# Designing a minibinder against a Clostridium nucleoside deaminase

The target is a nucleoside deaminase from Clostridium, possibly one domain of a larger protein. Enzymes of this family remove amino groups from nucleosides or their bases. The binder is a 64-residue helical minibinder, changed by one or two swaps at a time. Structures and outcomes alike are computed, by comparing how a structure prediction model rates each interface; nothing here is measured, and whether any design really binds is unknown.

Target sequence: MAFSDEYFMLAAIEMAQYARDKGEDPFGAVLVYNAQIVHKSYDRSIELCDPTFHAELALISEYCRLNHKFNLQGYSLYSSAEPCVMCSGSIKWARISKVIFSVSQSMLQQMSGGRTKPSCDSILNTGKKKIEVIGPFMSDEGLKVFDGYTFIPKNDRIK

Starting design: VRDSEREVLEYLESHLTPEEVRRFLERHGPNADVAVRVARRFLERAGLADDPEAARAVLRAMLQ

This is the structural model for those sequences.
Amino acid sequence: MAFSDEYFMLAAIEMAQYARDKGEDPFGAVLVYNAQIVHKSYDRSIELCDPTFHAELALISEYCRLNHKFNLQGYSLYSSAEPCVMCSGSIKWARISKVIFSVSQSMLQQMSGGRTKPSCDSILNTGKKKIEVIGPFMSDEGLKVFDGYTFIPKNDRIK
Amino acid sequence: VRDSEREVLEYLESHLTPEEVRRFLERHGPNADVAVRVARRFLERAGLADDPEAARAVLRAMLQ
Repeated sequence: MAFSDEYFMLAAIEMAQYARDKGEDPFGAVLVYNAQIVHKSYDRSIELCDPTFHAELALISEYCRLNHKFNLQGYSLYSSAEPCVMCSGSIKWARISKVIFSVSQSMLQQMSGGRTKPSCDSILNTGKKKIEVIGPFMSDEGLKVFDGYTFIPKNDRIK
Repeated sequence: VRDSEREVLEYLESHLTPEEVRRFLERHGPNADVAVRVARRFLERAGLADDPEAARAVLRAMLQ
């Protein structure tokens, strides 16, 4: 398997499966530059008692701090799920050039019964489209991490 | 994390020569664990999870 959009998305999905195996919500992401994964992350909000520790935000924050980078132009972010408002804001502020996601927020809403949420494209590209957003992509694979998954609000899992 | 590294190494060693394992680890660096997971998912999707020749072929393709 060559390094491709499919490979990078499967890697993000494997990070989501890893999160689920650890008792977290099944969300994972990878950051790509020059056709290479330069950082990977998964949701650790329960483990760390940190409501902001989503896969995408953590990915950006960790990579930028570790590498002393403030601007991620030319980077691509692959996420197992469509970024929420918070993570979309972090992507915009980091100036990431491209976002690819597998499972859309509407697909998640249908499974969880949650509220309608704005698309990441609407947050990233208010008025004019400046960040490339691709999704759903490989959602058949992305959805598999939810097989038999029970959505429990994070507040009910924090002690 | 150490258990994950051991599992990755064991899988690679069961299918590749020592030289190929070294090259795989050099090629993928800190991403070797996710690379192995992607390879295994691909093999499982194809119904080839228990086929050592298929596993070797997929892992060898990832050396490039």

The site centers on a target helix carrying Tyr7, Leu10, Ala11 and Glu14. Around it lie Met1 and Phe3 in a loop, Lys40 in a strand, and Glu141 and Lys144 in another helix. It is thus a greasy patch bordered by charges. The binder's third helix does most of the work: Val38 covers the greasy part, Arg37, Arg41 and Arg45 face target acids, and Asp33 pairs with Lys40. The loop before that helix, with Pro30 and Asn31, also meets Lys40. Each design below is compared with the incumbent, the best design so far.

## 1. R37I

Arg37 sits on the binder's third helix. Can a greasy, branched isoleucine replace this long, positive side chain?

Result: The swap is predicted to be damaging, and the incumbent stays. Arg37 lies against the target's Glu14; the model offers no trustworthy pose for Ile37. A likely reason is that isoleucine has no charge to offer an acid.

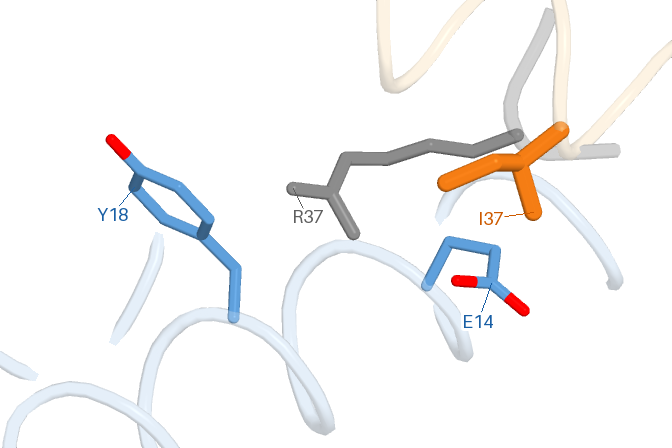
R37I in close-up, with the old side chain gray, the new one orange, and the target's Glu14 and Tyr18 blue. These views use one predicted model apiece and draw its polar contacts as dashes; some don't hold up in repeat predictions, and the text doesn't count them.

## 2. P30I and R37K

This design changes the loop before helix 3 with P30I and keeps the positive charge at position 37 with R37K. Does the pair hold up?

Result: Together the swaps are predicted to destabilize the complex strongly, so neither is kept. In the incumbent, Pro30's backbone hydrogen-bonds to the target's Lys40 and Arg37 rests on Glu14. No reliable pose shows what replaces these contacts. Losing proline's rigid ring may disturb the loop, but the pair cannot be split.

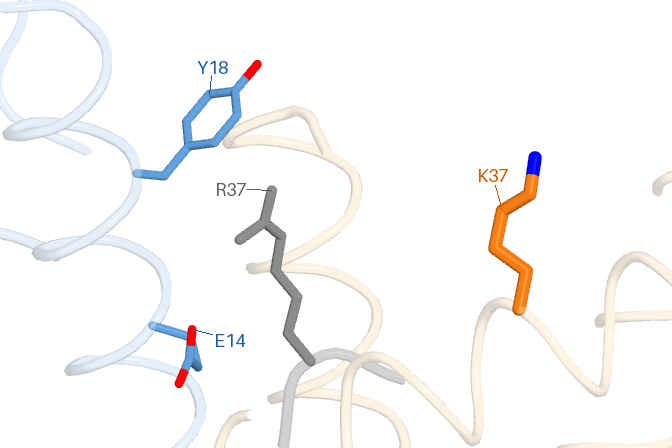
R37K, laid onto the earlier design's pose, near the target's Glu14 and Tyr18.

## 3. E53D

Glu53 is on the binder's fourth helix. What does shortening it to aspartate, with the charge unchanged, do?

Result: The swap is predicted to be neutral, and the incumbent is retained. Neither side chain makes a steady contact with the target, which probably explains the small effect. The only recorded difference is elsewhere: the binder's Arg45 no longer sits close to the like-charged Lys144 of the target.

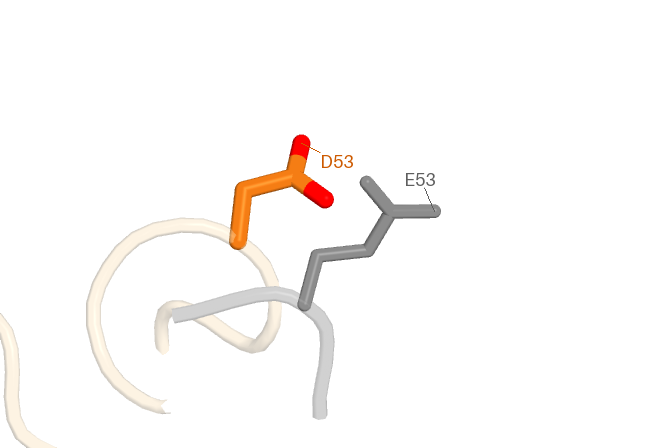
E53D on the binder's fourth helix, with no target residue close enough to be drawn.

## 4. R27P and V38A

R27P puts a proline into helix 2, while V38A trims a side chain on helix 3. Can the binder absorb both?

Result: The pair is expected to hurt, and the incumbent remains. Arg27 had rested on the target's Phe3, and Val38 on Tyr7, Leu10 and Ala11. The new contacts cannot be read with confidence. Proline tends to disrupt helices and alanine covers less greasy surface, so either swap could contribute.

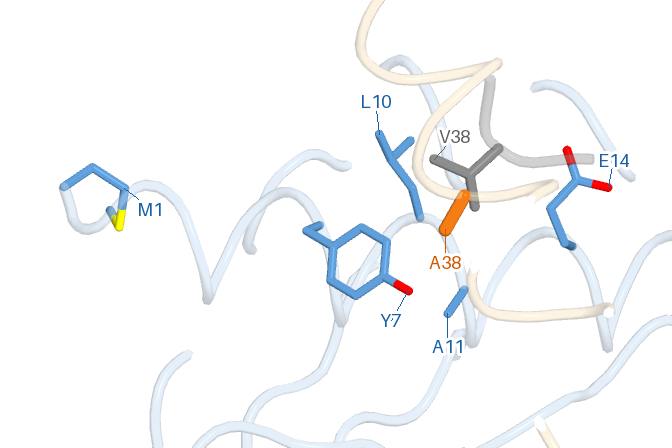
V38A beside the target's Met1, Tyr7, Leu10, Ala11 and Glu14.

## 5. R37N and V38Y

Now position 38 grows instead of shrinking, with V38Y, while R37N replaces a charged residue with a shorter, neutral one. Is this combination any use?

Result: It is predicted to be damaging, and both swaps are dropped. The incumbent's Val38 fits against Tyr7, Leu10 and Ala11, and its Arg37 against Glu14; the variant's pose is too uncertain to compare. Tyrosine may be too bulky here and asparagine lacks arginine's charge, but the blame cannot be divided.

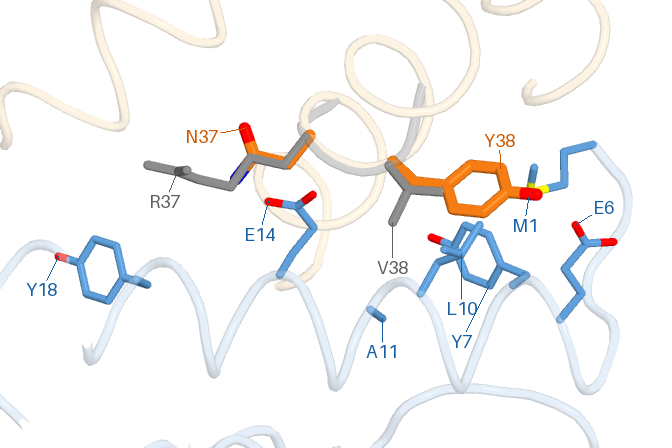
V38Y and R37N, laid onto the earlier design's pose, near the target's Tyr7, Leu10, Ala11 and Glu14.

## 6. R37L and R41K

Both changes fall on helix 3. R37L swaps charge for grease, and R41K swaps one positive residue for another. How does the design fare?

Result: It is predicted to destabilize the complex, leaving the incumbent in place. Arg37 had lain on Glu14, and Arg41 had formed salt bridges with the target's Glu14 and Glu141. No dependable pose shows whether Lys41 keeps them. The loss of positive charge at 37 is a plausible factor, not an isolated one.

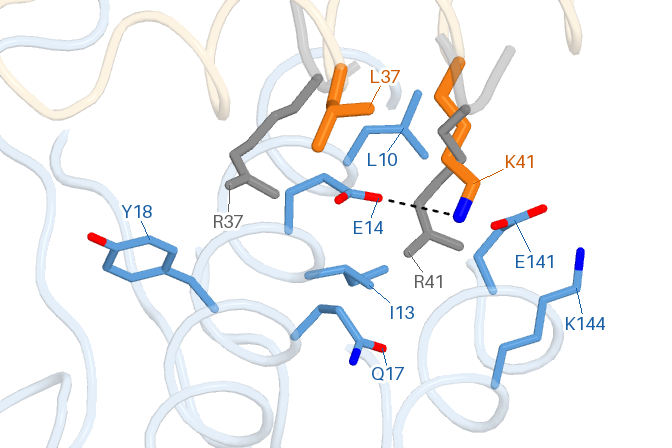
R41K and R37L near the target's Leu10, Glu14, Tyr18, Glu141 and Lys144.

## 7. P30G

Here the loop proline changes alone, to glycine, the most flexible residue. Does the loop need its proline?

Result: Apparently so: P30G is expected to hurt, and Pro30 stays. In the incumbent its backbone hydrogen-bonds to the target's Lys40. Glycine also has a backbone to offer, but the model settles on no clear pose. The added flexibility may make the loop harder to hold in shape.

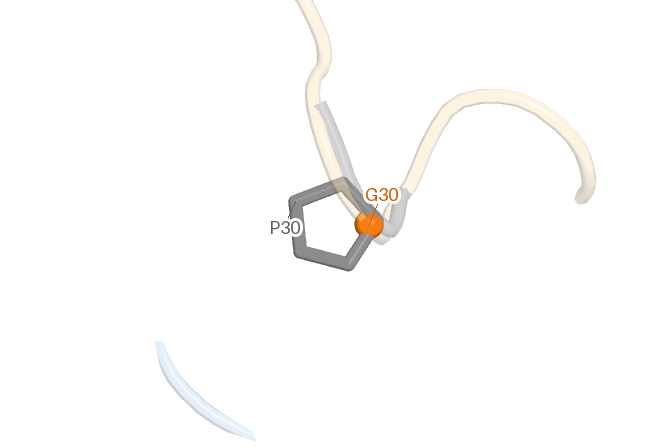
P30G in the binder's loop, laid onto the earlier design's pose, with no target residue close enough to be drawn.

## 8. A35R and R37M

A35R places a large, charged side chain on helix 3, and R37M removes a charge two residues along. What is the net effect?

Result: The design is predicted to be severely damaging and is set aside. Ala35 only grazes the target's Tyr7, while Arg37 rests on Glu14. The variant's contacts are unresolved. Arginine's bulk may not fit where alanine did, and methionine cannot offer Glu14 a charge; the two effects remain entangled.

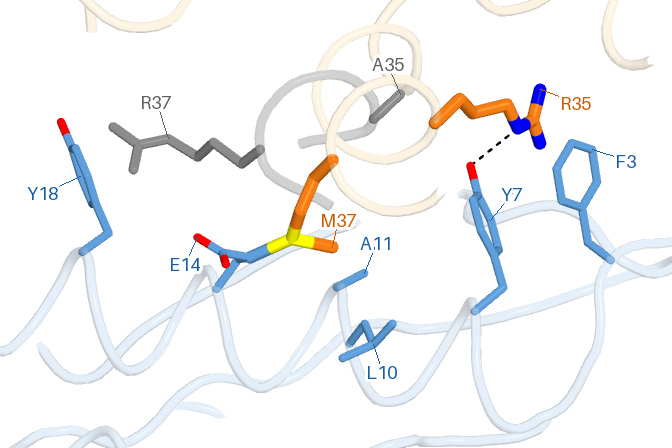
R37M and A35R near the target's Phe3, Tyr7, Leu10, Ala11, Glu14 and Tyr18.

## 9. D33E

Asp33 opens helix 3. Can glutamate, with the same charge on a longer side chain, take its place?

Result: The swap is predicted to be tolerated, with no clear change, and the incumbent is kept. Asp33's salt bridge with the target's Lys40 disappears, as do contacts from Arg27, His28 and Pro30. Meanwhile the binder's Val34 gains Glu14, Met15 and Tyr18. These gains may offset the losses.

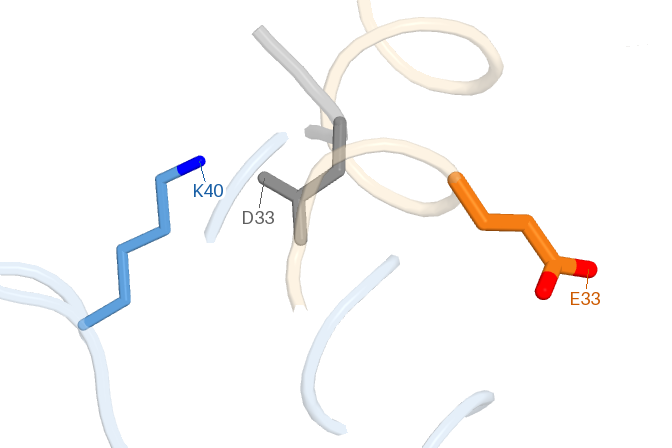
D33E beside the target's Lys40.

## 10. M62Q

Met62 is on helix 4. What follows when this greasy side chain becomes glutamine, polar but uncharged?

Result: The swap is predicted to be advantageous, and M62Q becomes the new incumbent. Met62 had packed against the target's Tyr7; Gln62 hydrogen-bonds to it, a polar match that may help. The binder also shifts. Val34 now reaches Glu14 and Tyr18, and Val38 reaches Glu14, while contacts from Arg27, His28 and Pro30 are lost.

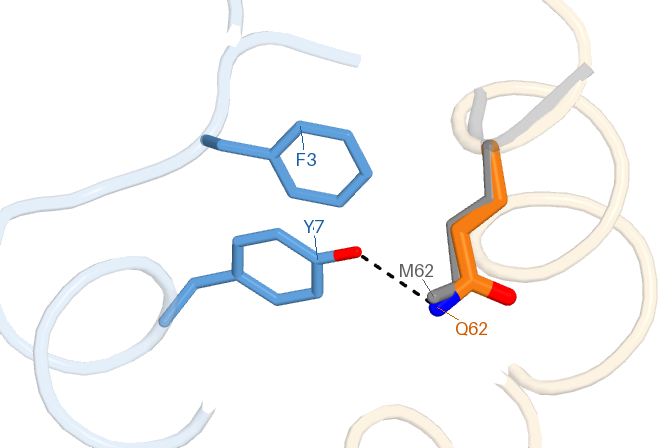
M62Q near the target's Phe3 and Tyr7, with the old binder laid onto the new pose.

## 11. A61V

Next to the new glutamine, Ala61 becomes valine, which is slightly larger and greasier. Is there room for it?

Result: The swap is expected to hurt, and Ala61 stays. Both side chains pack against the target's Phe3, so the direct contact survives, but Val34 loses its contact with Glu14. The contacts explain this only partly; valine's extra bulk may strain the fit.

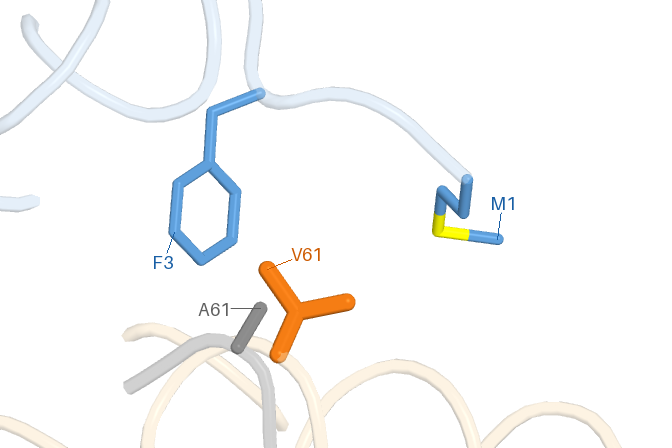
A61V beside the target's Met1 and Phe3.

## 12. R41Y

Arg41 is tested alone this time. Can an aromatic tyrosine stand in for its positive charge?

Result: No, the swap is predicted to destabilize the complex strongly, and the incumbent holds. Arg41 packs on the target's Leu10 and forms a salt bridge with Glu141, despite the like-charged Lys144 nearby. Tyr41 has no trustworthy pose. Tyrosine could offer grease but not the positive charge, the likeliest loss.

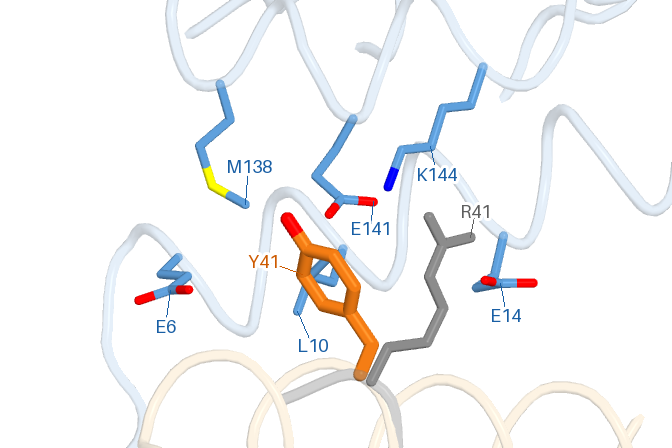
R41Y, laid onto the earlier design's pose, near the target's Leu10, Glu14, Glu141 and Lys144.

## 13. P30I and R41F

P30I returns, now paired with R41F, which places a fully greasy ring on helix 3. Does the shifted pose accept them?

Result: The pair is predicted to be highly damaging, and neither swap is adopted. Pro30 now only brushes the target's Tyr18, whereas Arg41 still bridges to Glu141. The new contacts are unclear. Phenylalanine cannot replace that charge, a probable contributor, though isoleucine's share is unknown.

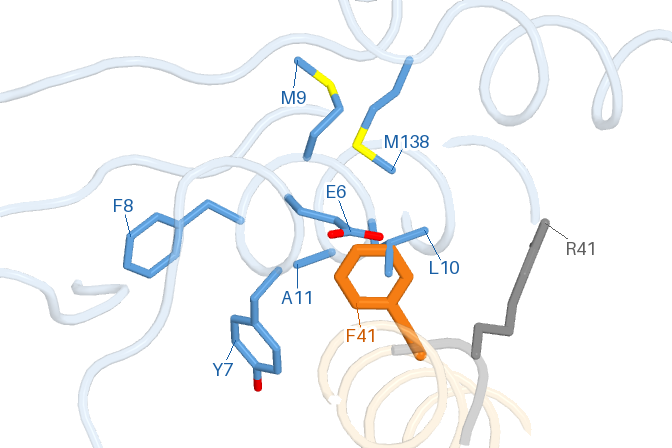
R41F, laid onto the earlier design's pose, near the target's Glu6, Tyr7, Leu10 and Met138.

## 14. R45K

Arg45 sits further along helix 3. Does lysine, equally positive, do the same job?

Result: Very nearly: R45K is predicted to be neutral, and the incumbent keeps its arginine. Both residues pack on the target's Glu6, Leu10, Met138 and Glu141 and form salt bridges with Glu6 and Glu141. Lysine loses the bridge to Asp140, while the binder's Arg41 gains contact with Glu14. Preserving the charge probably matters most.

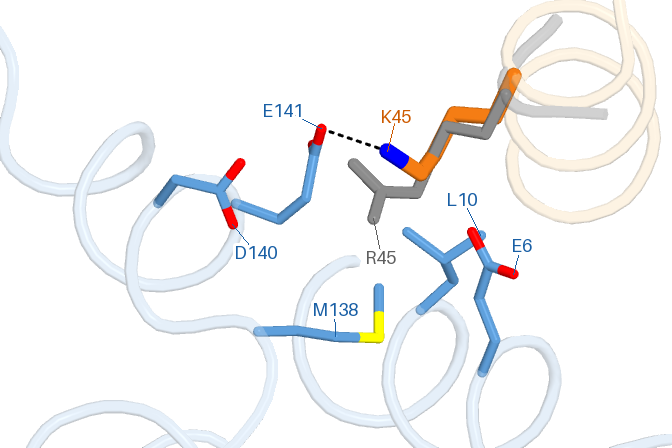
R45K near the target's Glu6, Leu10, Met138, Asp140 and Glu141.

## 15. R37D

Position 37 now receives the opposite charge. What does aspartate do there?

Result: The swap is predicted to be damaging, so Arg37 remains. Both side chains touch the target's Glu14, but Asp37 brings a negative charge close to another negative charge. That repulsion is the likely reason.

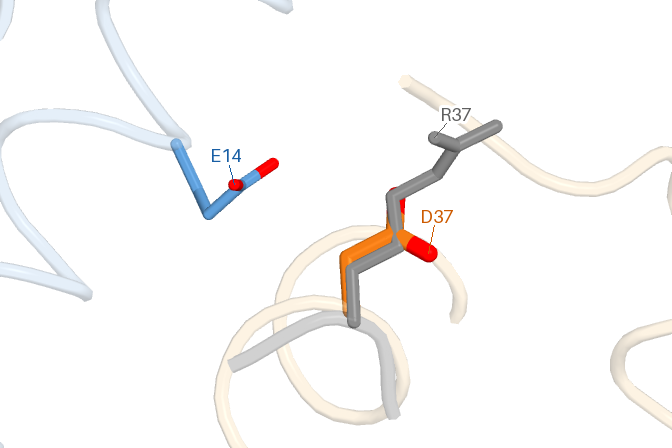
R37D beside the target's Glu14.

## 16. F42W and R45K

F42W enlarges an aromatic residue on helix 3, accompanied by the R45K swap seen before. Does the larger ring suit the site?

Result: The pair is expected to hurt, and the incumbent stands. Phe42 packs on the target's Tyr7 and Leu10; Trp42 only grazes Glu6. Lys45 keeps contact with Glu6 and Glu141 but loses Leu10 and Met138. The binder shifts, and Val34 and Val38 lose Glu14. Since R45K alone was neutral, tryptophan's size is the likelier problem, though F42W was not tested alone.

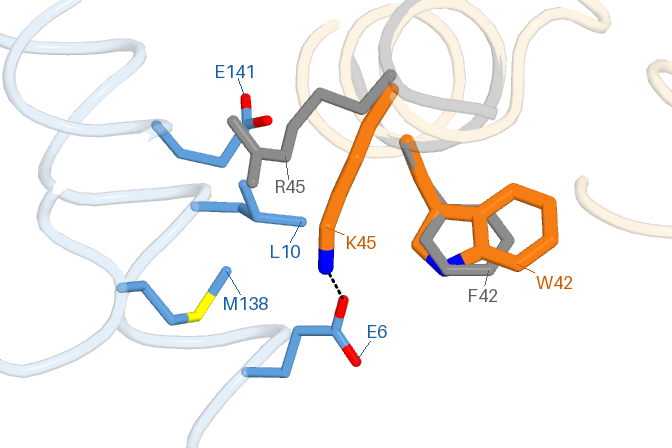
R45K and F42W near the target's Glu6, Leu10, Met138 and Glu141, with the old binder laid onto the new pose.

## 17. F42Y

The same position now receives tyrosine, which is phenylalanine plus a hydroxyl group. Does that small polar addition matter?

Result: It is predicted to stabilize the complex, and F42Y joins M62Q in the new incumbent. Tyr42 still packs on the target's Tyr7 and Leu10, adds Glu6, and hydrogen-bonds to the target's Ser4. Keeping the ring while gaining a polar partner plausibly explains the gain.

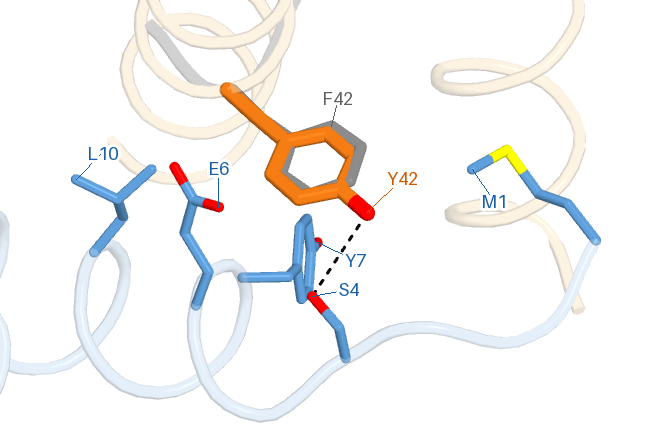
F42Y near the target's Met1, Ser4, Glu6, Tyr7 and Leu10.

## 18. R23Q and N31F

R23Q removes a charge on helix 2, and N31F puts an aromatic ring in the loop before helix 3. What do they do together?

Result: The pair is predicted to be strongly advantageous, and both swaps are carried forward. Asn31 barely met the target's Met15 and Lys40, whereas Phe31 packs on Met15, Tyr18 and Tyr42. Position 23 has no steady contact before or after, so the added aromatic contact is the likelier source, though neither swap was tested alone. The binder's Val58 also gains Phe3.

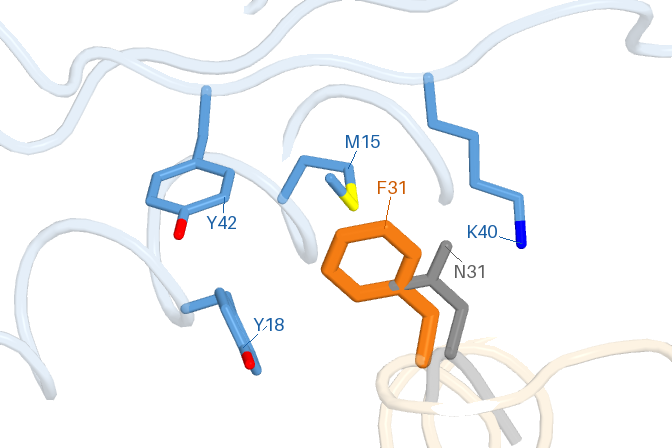
N31F near the target's Met15, Tyr18, Lys40 and Tyr42.

## 19. S4A and F24Y

The binder's own Ser4, on helix 1, becomes alanine, and Phe24, on helix 2, becomes tyrosine. Do these swaps register at the interface?

Result: They are predicted to be tolerated without a clear gain or loss, so the incumbent is unchanged. None of the four side chains has a steady target contact, which fits the flat outcome.

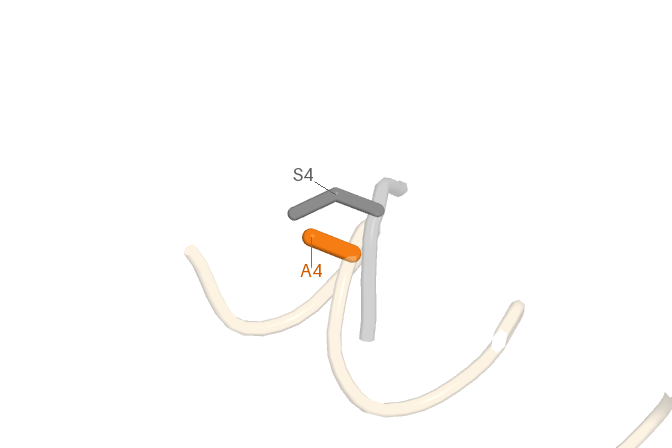
S4A on the binder's first helix, with no target residue close enough to be drawn.

## What this target wants from a binder

The overall best is the design from trial 18, which carries R23Q, N31F, F42Y and M62Q. It is predicted to be far stronger than the starting design.

Final design: VRDSEREVLEYLESHLTPEEVRQFLERHGPFADVAVRVARRYLERAGLADDPEAARAVLRAQLQ

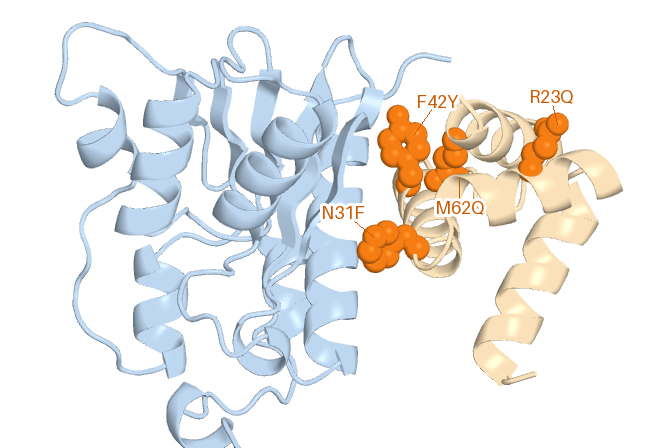
The whole final complex, with the target pale blue, the binder pale orange, and the side chains that differ from the start as orange spheres.

The predictions favor a positive helix 3 facing the target's acids. Arginine is preferred at 37, near Glu14: isoleucine and aspartate both hurt alone, and every paired replacement also fared badly. Arginine is also favored at 41, near Glu14 and Glu141, where tyrosine alone was severely damaging. At 45, positive charge seems to be what counts, since lysine does about as well.

Between those charges, the greasy patch favors side chains of the right size. Valine at 38 covers Tyr7, Leu10 and Ala11; smaller and larger replacements both lost, though only in pairs. At 42, tyrosine adds a hydrogen bond to Ser4 without giving up its packing, while tryptophan looks too large. An aromatic residue at 31 appears valuable against Met15, Tyr18 and Tyr42, with the caution that it arrived alongside R23Q.

On helix 4, the predictions favor glutamine at 62, facing Tyr7, and a small alanine at 61, near Phe3. Proline is the safer choice at 30, since glycine hurt alone and isoleucine appeared only in losing pairs. What to avoid is negative or uncharged residues opposite the target's acids, and extra bulk where the fit is already close. Swaps without steady target contacts, such as E53D, changed little.